Biochemist: The target is a cupin domain protein from Pirellulaceae, with the sequence: MNRAKTAPQLVDLTALPAVACPCGTARRAFEDRPEFPGTVHLTEITTAARTHYHKEHSEVYVILECESDAAIELDGTLHPVRPLTAILIPAGVRHRAVGEMKTIILSTPNFDAGDEHFDQEKPSSQ

The starting minibinder is: DERAEIEAELREVERAIERYVAENPESAYLADDLTVAEYVKNRIRRARTLEEAERAVRYLERYLARQNGATSVAELLAQ

In silico complex, binder last:
């Protein structure tokens, strides 16, 4: 067993580089740890993405901060959220955040931007 | 008179949404857009300052810019 694979790691998520994502920005940790096939995201949500789903990934959202009207849309239904709400989103579940919020997202397996899918195409007149 | 400006912003947003719906009744993304529109309307309605109302408008602007290719609310409303 390689000791580097089992060594603990402590990360300040706020010190990681911010990258753009459809609903705001994300800071991602633990992307290359084989013993933990997942990614931890600190996400600042400042707009809404299109409703989407993942084929291979499940996600857990933990709400850290949110505006009073913020919600998680799941399979077409808006669910109000508050700080410390946790949401399990299995693969196949259509979802997006609505409203401003700061979240932790745990994704498994590791984040893959290519595993984002939509039920709908652009309108036929386009 | 800050309240009057907030109410004017709300009325403009409401009119823009009504026009958008009338012009795009069969859009595949209409439900997504209407949900965001309702969120923004509620934020403006609750705003106590112009700054709070403008924050809600900026949220809508970011939505439109990222999802629909428009660069501002003014650009979308001019359509």
């Amino acid at each position: 067993m390689n000791r580097a694979k089992t060594a603990p790691q402590l990360v300040d998520l706020t010190a990681l580089p911010a990258v753009a994502c459809p609903c705001g920005t994300a800071r991602r940790a633990f992307e290359d740890r084989p013993e933990f096939p997942g990614t931890v995201h600190l996400t600042e949500i400042t707009t809404a993405a299109r409703t989407h789903y993942h084929k291979e990934h499940s996600e857990v959202y933990v709400i850290l901060e949110c505006e009073s009207d913020a919600a998680i849309e799941l399979d077409g239904t808006l669910h109000p959220v508050r700080p410390l709400t946790a949401i399990l989103i299995p693969a196949g579940v259509r979802h997006r955040a609505v409203g401003e919020m700061k979240t932790i997202i745990l994704s498994t397996p590791n984040f893959d931007a290519g595993d984002e899918h939509f039920d709908q195409e652009k309108p036929s007149s386009q | 008179d800050e309240r009057a400006e907030i109410e004017a912003e709300l009325r403009e947003v409401e009119r823009a949404i009504e026009r958008y719906v009338a012009e795009n009744p069969e859009s595949a993304y209409l439900a997504d857009d209407l949900t965001v529109a309702e969120y923004v309307k509620n934020r403006i309605r609750r705003a106590r300052t112009l700054e709070e109302a403008e924050r809600a408008v900026r949220y809508l602007e970011r939505y439109l810019a990222r999802q629909n290719g428009a660069t501002s609310v003014a650009e979308l409303l001019a359509q």

All structures and binding effects here are computed rather than measured.

How does changing binder Asp32 to Thr compare with the start, our first reference?

Structural biologist: It is predicted to fall far short. On helix 2, Asp32 forms a salt bridge with target Arg96, packs against it, and hydrogen bonds to the side chain and backbone of target Thr51. Threonine keeps only a backbone hydrogen bond to Arg96, so the carboxylate seems valuable despite the like charge of nearby target Glu73.

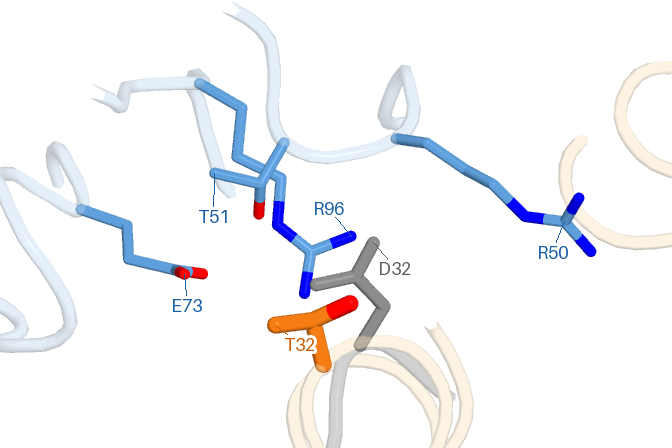
Asp32 to Thr, with the old side chain gray, the new one orange, and target Arg50, Thr51, Glu73 and Arg96 blue. Only one of the repeated predictions is pictured each time, with dashes for its possible hydrogen bonds; only those that persist from model to model count as bonds in the text.

Biochemist: Is complex formation favoured or disfavoured by Asn68 to Pro?

Structural biologist: Favoured, in the prediction, and this design becomes the reference. The loop asparagine only grazes target Arg50, and proline makes no lasting contact. Proline may stiffen the loop, but the contacts don't explain the gain.

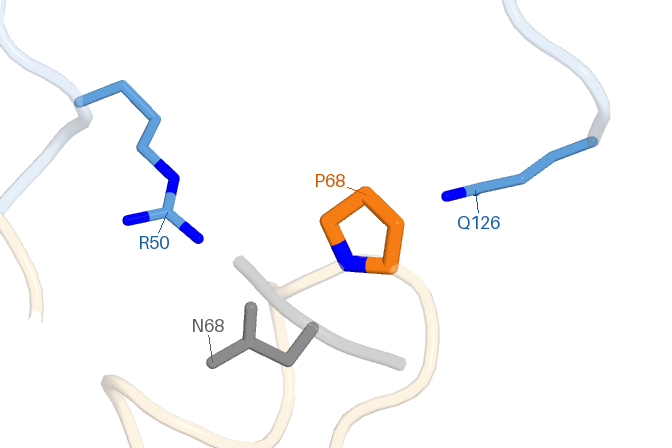
Asn68 to Pro, with target Arg50 and Gln126.

Biochemist: Will Val36 to Phe let the binder engage the target more strongly?

Structural biologist: No, much less strongly, as modelled. Valine on helix 2 just brushes target Ala48 and Arg96. The ring packs against target Ala48 and Val98, but binder Asp32 loses its salt bridge and binder Thr35 leaves target Leu78. Despite new contacts with target Asp69, the added bulk probably displaces useful neighbours.

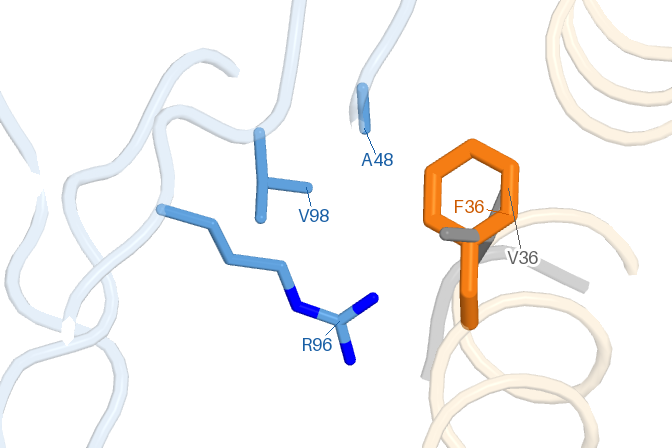
Val36 to Phe, with target Ala48, Arg96 and Val98.

Biochemist: Is Ala28 to Asp predicted to strengthen or weaken binding?

Structural biologist: Neither; predicted binding stays about the same. Both residues rest against target Gln120 from a binder loop, and the charge finds no partner. Alanine stays.

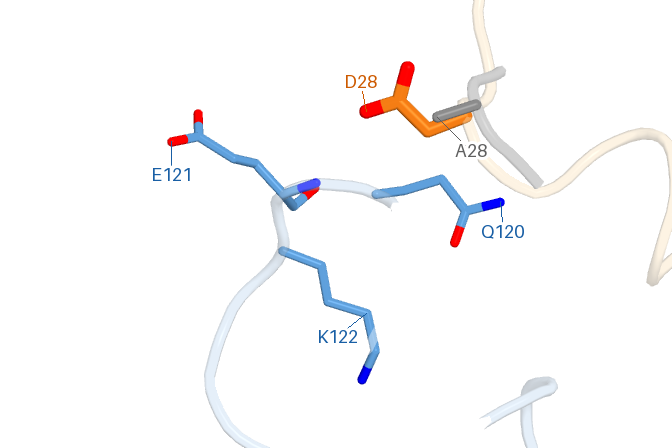
Ala28 to Asp, with target Gln120, Glu121 and Lys122.

Biochemist: How does Asp32 to His compare with the reference?

Structural biologist: It is expected to underperform badly. Histidine retains the backbone hydrogen bond to target Arg96 but loses the salt bridge and both bonds to target Thr51. Binder Tyr63 also loses its bond to target Arg50. A larger, mostly neutral ring apparently cannot replace the carboxylate.

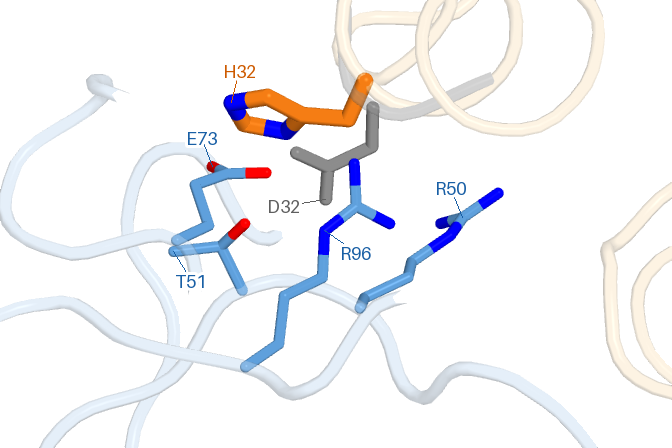
Asp32 to His, with target Arg50, Thr51, Glu73 and Arg96.

Biochemist: Does Tyr59 to His favour or disfavour the complex?

Structural biologist: The prediction strongly disfavours it. From helix 3, Tyr59 lies against target Thr46, Thr47, Gly99 and Glu100, and hydrogen bonds to the target backbone at Ala48 and Gly99. Histidine may be too short to span those two loops, though the variant cannot be placed reliably.

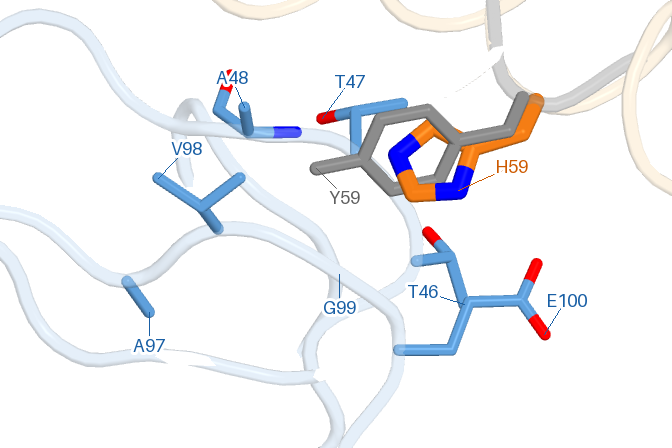
Tyr59 to His, with target Thr46, Thr47, Ala48, Gly99 and Glu100.

Biochemist: Will Arg55 to His, Tyr59 to Val and Tyr63 to Glu together tighten binding?

Structural biologist: No, predicted binding is far weaker. Besides Tyr59, the binder gives up Arg55, which pairs with target Glu100, and Tyr63, which contacts target Thr47, Ala48 and Arg50. The new arrangement is uncertain. Losing Tyr59 is a plausible cause, but the three effects cannot be separated.

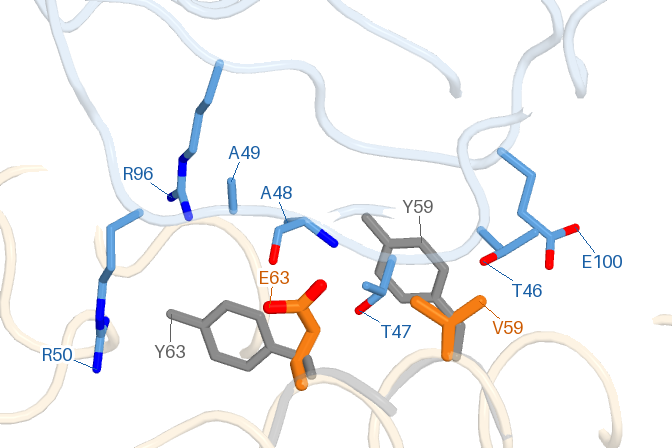
Tyr59 to Val and Tyr63 to Glu, laid onto the earlier design's pose, with target Thr47, Ala48, Arg50 and Glu100.

Biochemist: Should Tyr63 to Thr strengthen or weaken binding?

Structural biologist: Neither; computed binding is about level, so tyrosine stays. Threonine loses the hydrogen bonds to target Thr47 and Arg50, but still packs against target Ala48 and adds a bond to its backbone. That may compensate, and the ring appears dispensable.

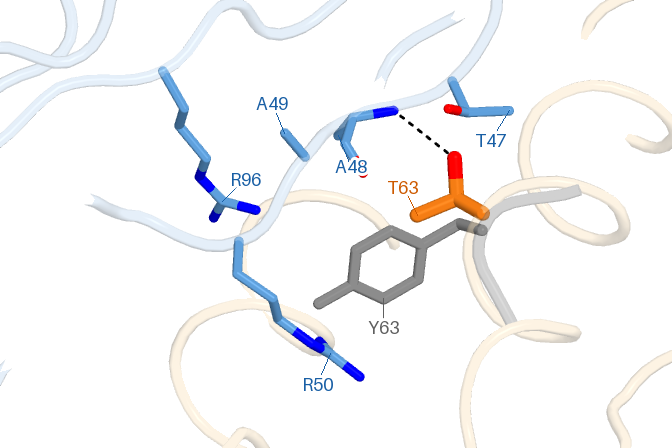
Tyr63 to Thr, with target Thr47, Ala48 and Arg50.

Biochemist: How does a design with Asp33 to Leu, Arg62 to Lys and Gln67 to Ile fare?

Structural biologist: It is predicted to trail the reference by a wide margin. Leucine and isoleucine lose a salt bridge and a hydrogen bond, respectively, to target Arg50. Lysine still touches target Thr47 but lacks arginine's salt bridge to target Glu100 and bond to the backbone of target Thr46. Binder Asp32 also loses its bond to the target backbone. These polar losses probably add up, though no substitution is isolated.

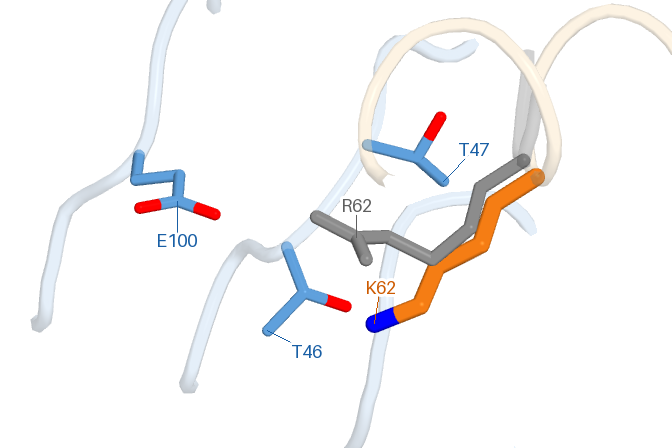
Arg62 to Lys, with target Thr46, Thr47 and Glu100.

Biochemist: Is the complex favoured or disfavoured by Tyr39 to Phe, Arg46 to Glu and Tyr63 to Asn?

Structural biologist: Disfavoured, as computed. Phenylalanine keeps most of tyrosine's packing, and asparagine bonds to the backbone of target Ala48. Glutamate loses arginine's salt bridge to target Asp69, although binder Arg43 gains one. An acid facing this acidic patch may be the problem, but the combination cannot establish that.

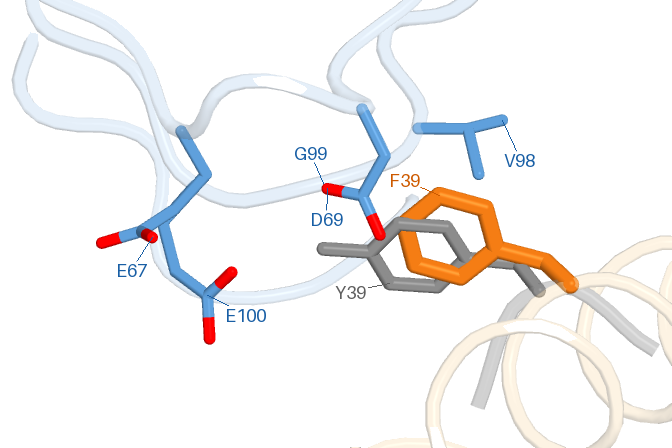
Tyr39 to Phe, with target Glu67, Asp69, Val98 and Gly99.

Biochemist: Will Ala65 to Arg make the binder hold more strongly?

Structural biologist: No, about as strongly, by prediction. Neither residue at this helix 3 position keeps in contact with the target, and the reference is unchanged.

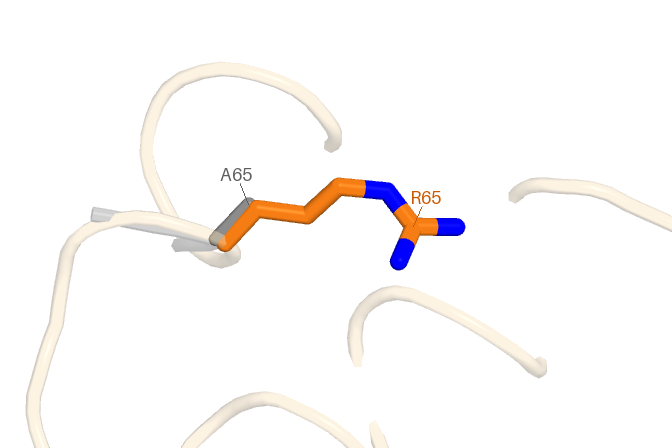
Ala65 to Arg, with no target residue close enough to be drawn.

Biochemist: Is Tyr39 to Phe alone predicted to strengthen or weaken binding?

Structural biologist: Predicted to strengthen it, so Phe39 joins Pro68 in the reference. The ring loses its hydrogen bond and packing with target Glu67 but stays against target Asp69, Val98 and Gly99. Binder Arg43 gains a salt bridge to Asp69, while binder Arg55 loses one to target Glu100. Ring packing seems to matter more than the hydroxyl, which is costly to strip of water. The earlier triple therefore probably suffers from its other substitutions.

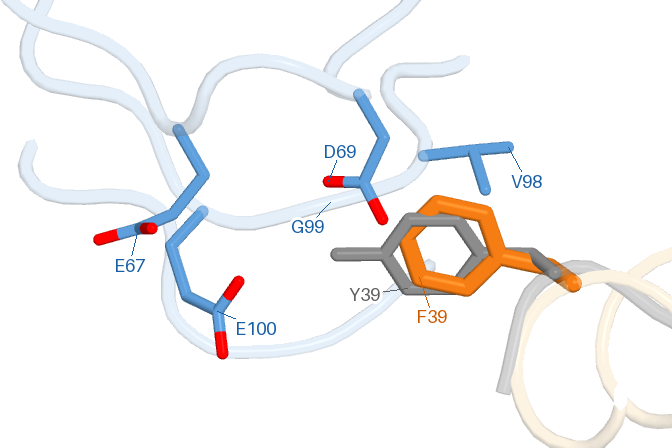
Tyr39 to Phe, with target Glu67, Asp69, Val98, Gly99 and Glu100.

Biochemist: How do Ala28 to Thr, Asp32 to Ala and Arg46 to Phe together affect the binder?

Structural biologist: It is expected to do far worse than the reference. Binder Ala28 only packs against target Gln120, but the other two substitutions remove the charges that pair with target Arg96 and Asp69. No dependable binding geometry emerges. The other position 32 variants make the missing aspartate a likely contributor.

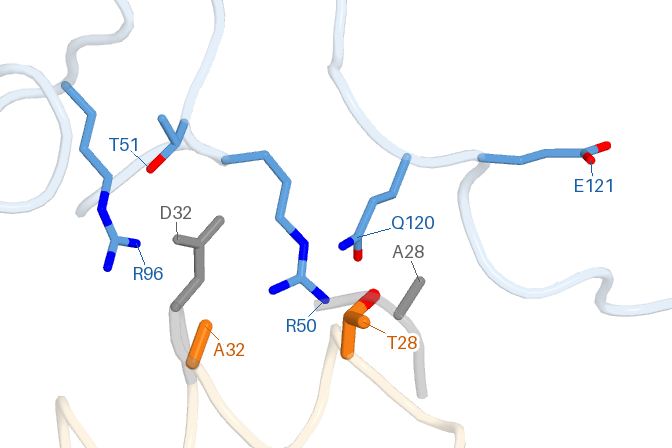
Asp32 to Ala and Ala28 to Thr, laid onto the earlier design's pose, with target Thr51, Arg96 and Gln120.

Biochemist: Does Tyr29 to Arg favour or disfavour complex formation?

Structural biologist: Neither, as modelled, and tyrosine is retained. In this binder loop, tyrosine contacts target Arg50, Gln120, Glu121 and Lys122. Arginine keeps only packing with Arg50, bringing like charges together, and binder Asp33 and Tyr63 lose their polar links to that residue. The contacts don't explain why this is tolerated.

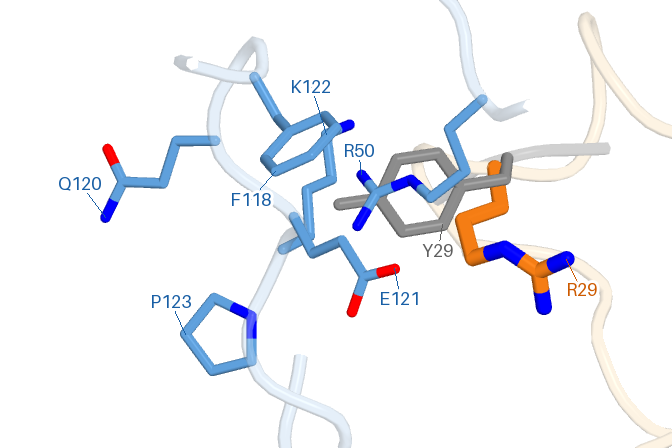
Tyr29 to Arg, with target Arg50, Gln120, Glu121 and Lys122.

Biochemist: Will Glu9 to Leu, Glu61 to Asp and Arg66 to Gln let it engage more strongly?

Structural biologist: Yes, more strongly in the prediction, and all three enter the reference. Binder positions 9 and 61 make no persistent target contact before or after. Arginine packs against target Pro22 and bonds to its backbone, whereas glutamine hardly reaches it. Binder Tyr59 gains a backbone hydrogen bond to target Thr47, which may help, but no single substitution can take the credit.

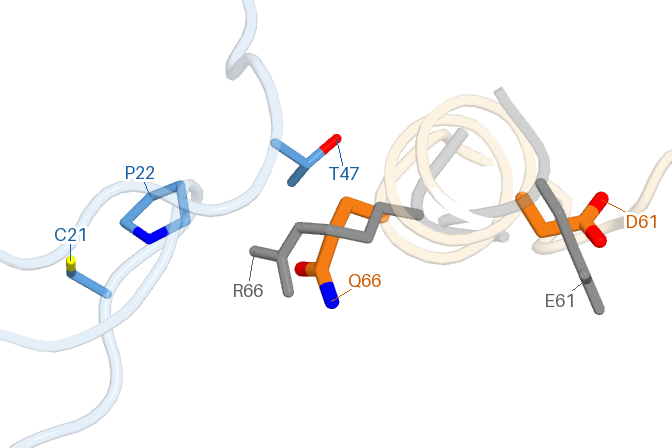
Arg66 to Gln and Glu61 to Asp, with target Cys21, Pro22 and Thr47.

Biochemist: Is Ala28 to Gly expected to strengthen or weaken binding?

Structural biologist: Neither; predicted binding is similar, so alanine stays. In this reference it has no stable target contact. Glycine adds a backbone hydrogen bond to target Gln120, and binder Thr35 regains target Leu78, with no evident benefit.

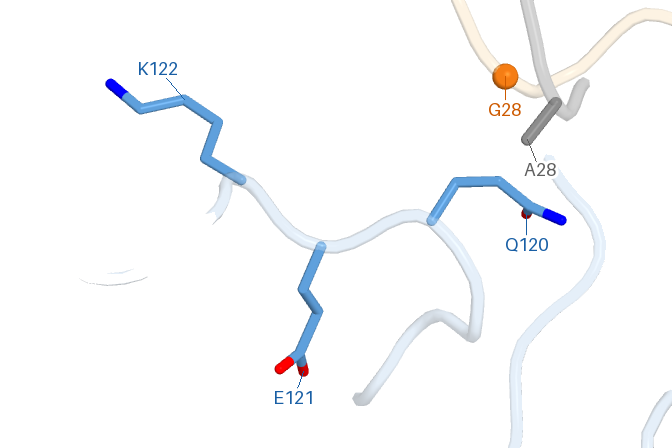
Ala28 to Gly, with target Gln120, Glu121 and Lys122.

Biochemist: How does Asp32 to Leu measure against the reference?

Structural biologist: It is predicted to underperform greatly. Leucine packs against target Thr51 and Arg96 and keeps the backbone bond to Arg96, but its side chain offers neither hydrogen bonds nor charge. Filling the space appears insufficient.

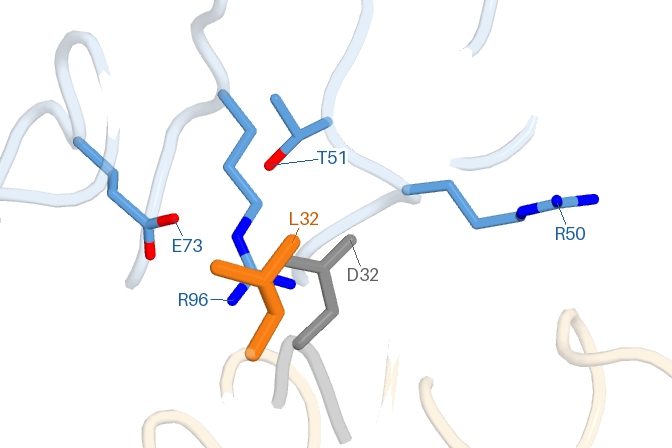
Asp32 to Leu, with target Arg50, Thr51, Glu73 and Arg96.

Biochemist: Which design ranks best overall?

Structural biologist: The one carrying Glu9 to Leu, Tyr39 to Phe, Glu61 to Asp, Arg66 to Gln and Asn68 to Pro. Its predicted binding is far better than the start's, and its interface is modelled with confidence.

Its sequence is: DERAEIEALLREVERAIERYVAENPESAYLADDLTVAEFVKNRIRRARTLEEAERAVRYLDRYLAQQPGATSVAELLAQ

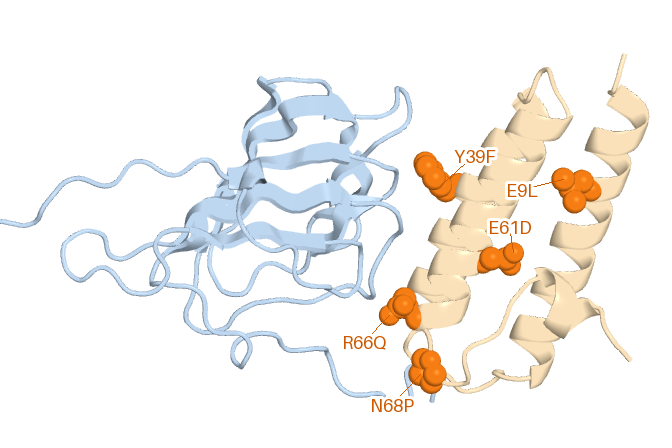
The final complex, with the target pale blue, the binder pale orange and side chains that differ from the start as orange spheres.

Biochemist: So what does this target want from a binder?

Structural biologist: The predictions favour aspartate at binder position 32, joining target Thr51 and Arg96, and tyrosine at 59, spanning the target loops around Ala48 and Gly99. They prefer phenylalanine to tyrosine at binder position 39, and proline to asparagine at 68. Binder arginines at 43, 46 and 62 complement target Asp69 and Glu100, although their individual worth is not isolated. Binder positions 28, 29, 63 and 65 tolerate the single substitutions tried.

They argue against replacing binder Asp32 with a neutral residue, shortening binder Tyr59 or putting a bulky ring at 36, and against removing several polar contacts to target Arg50 and Glu100 at once.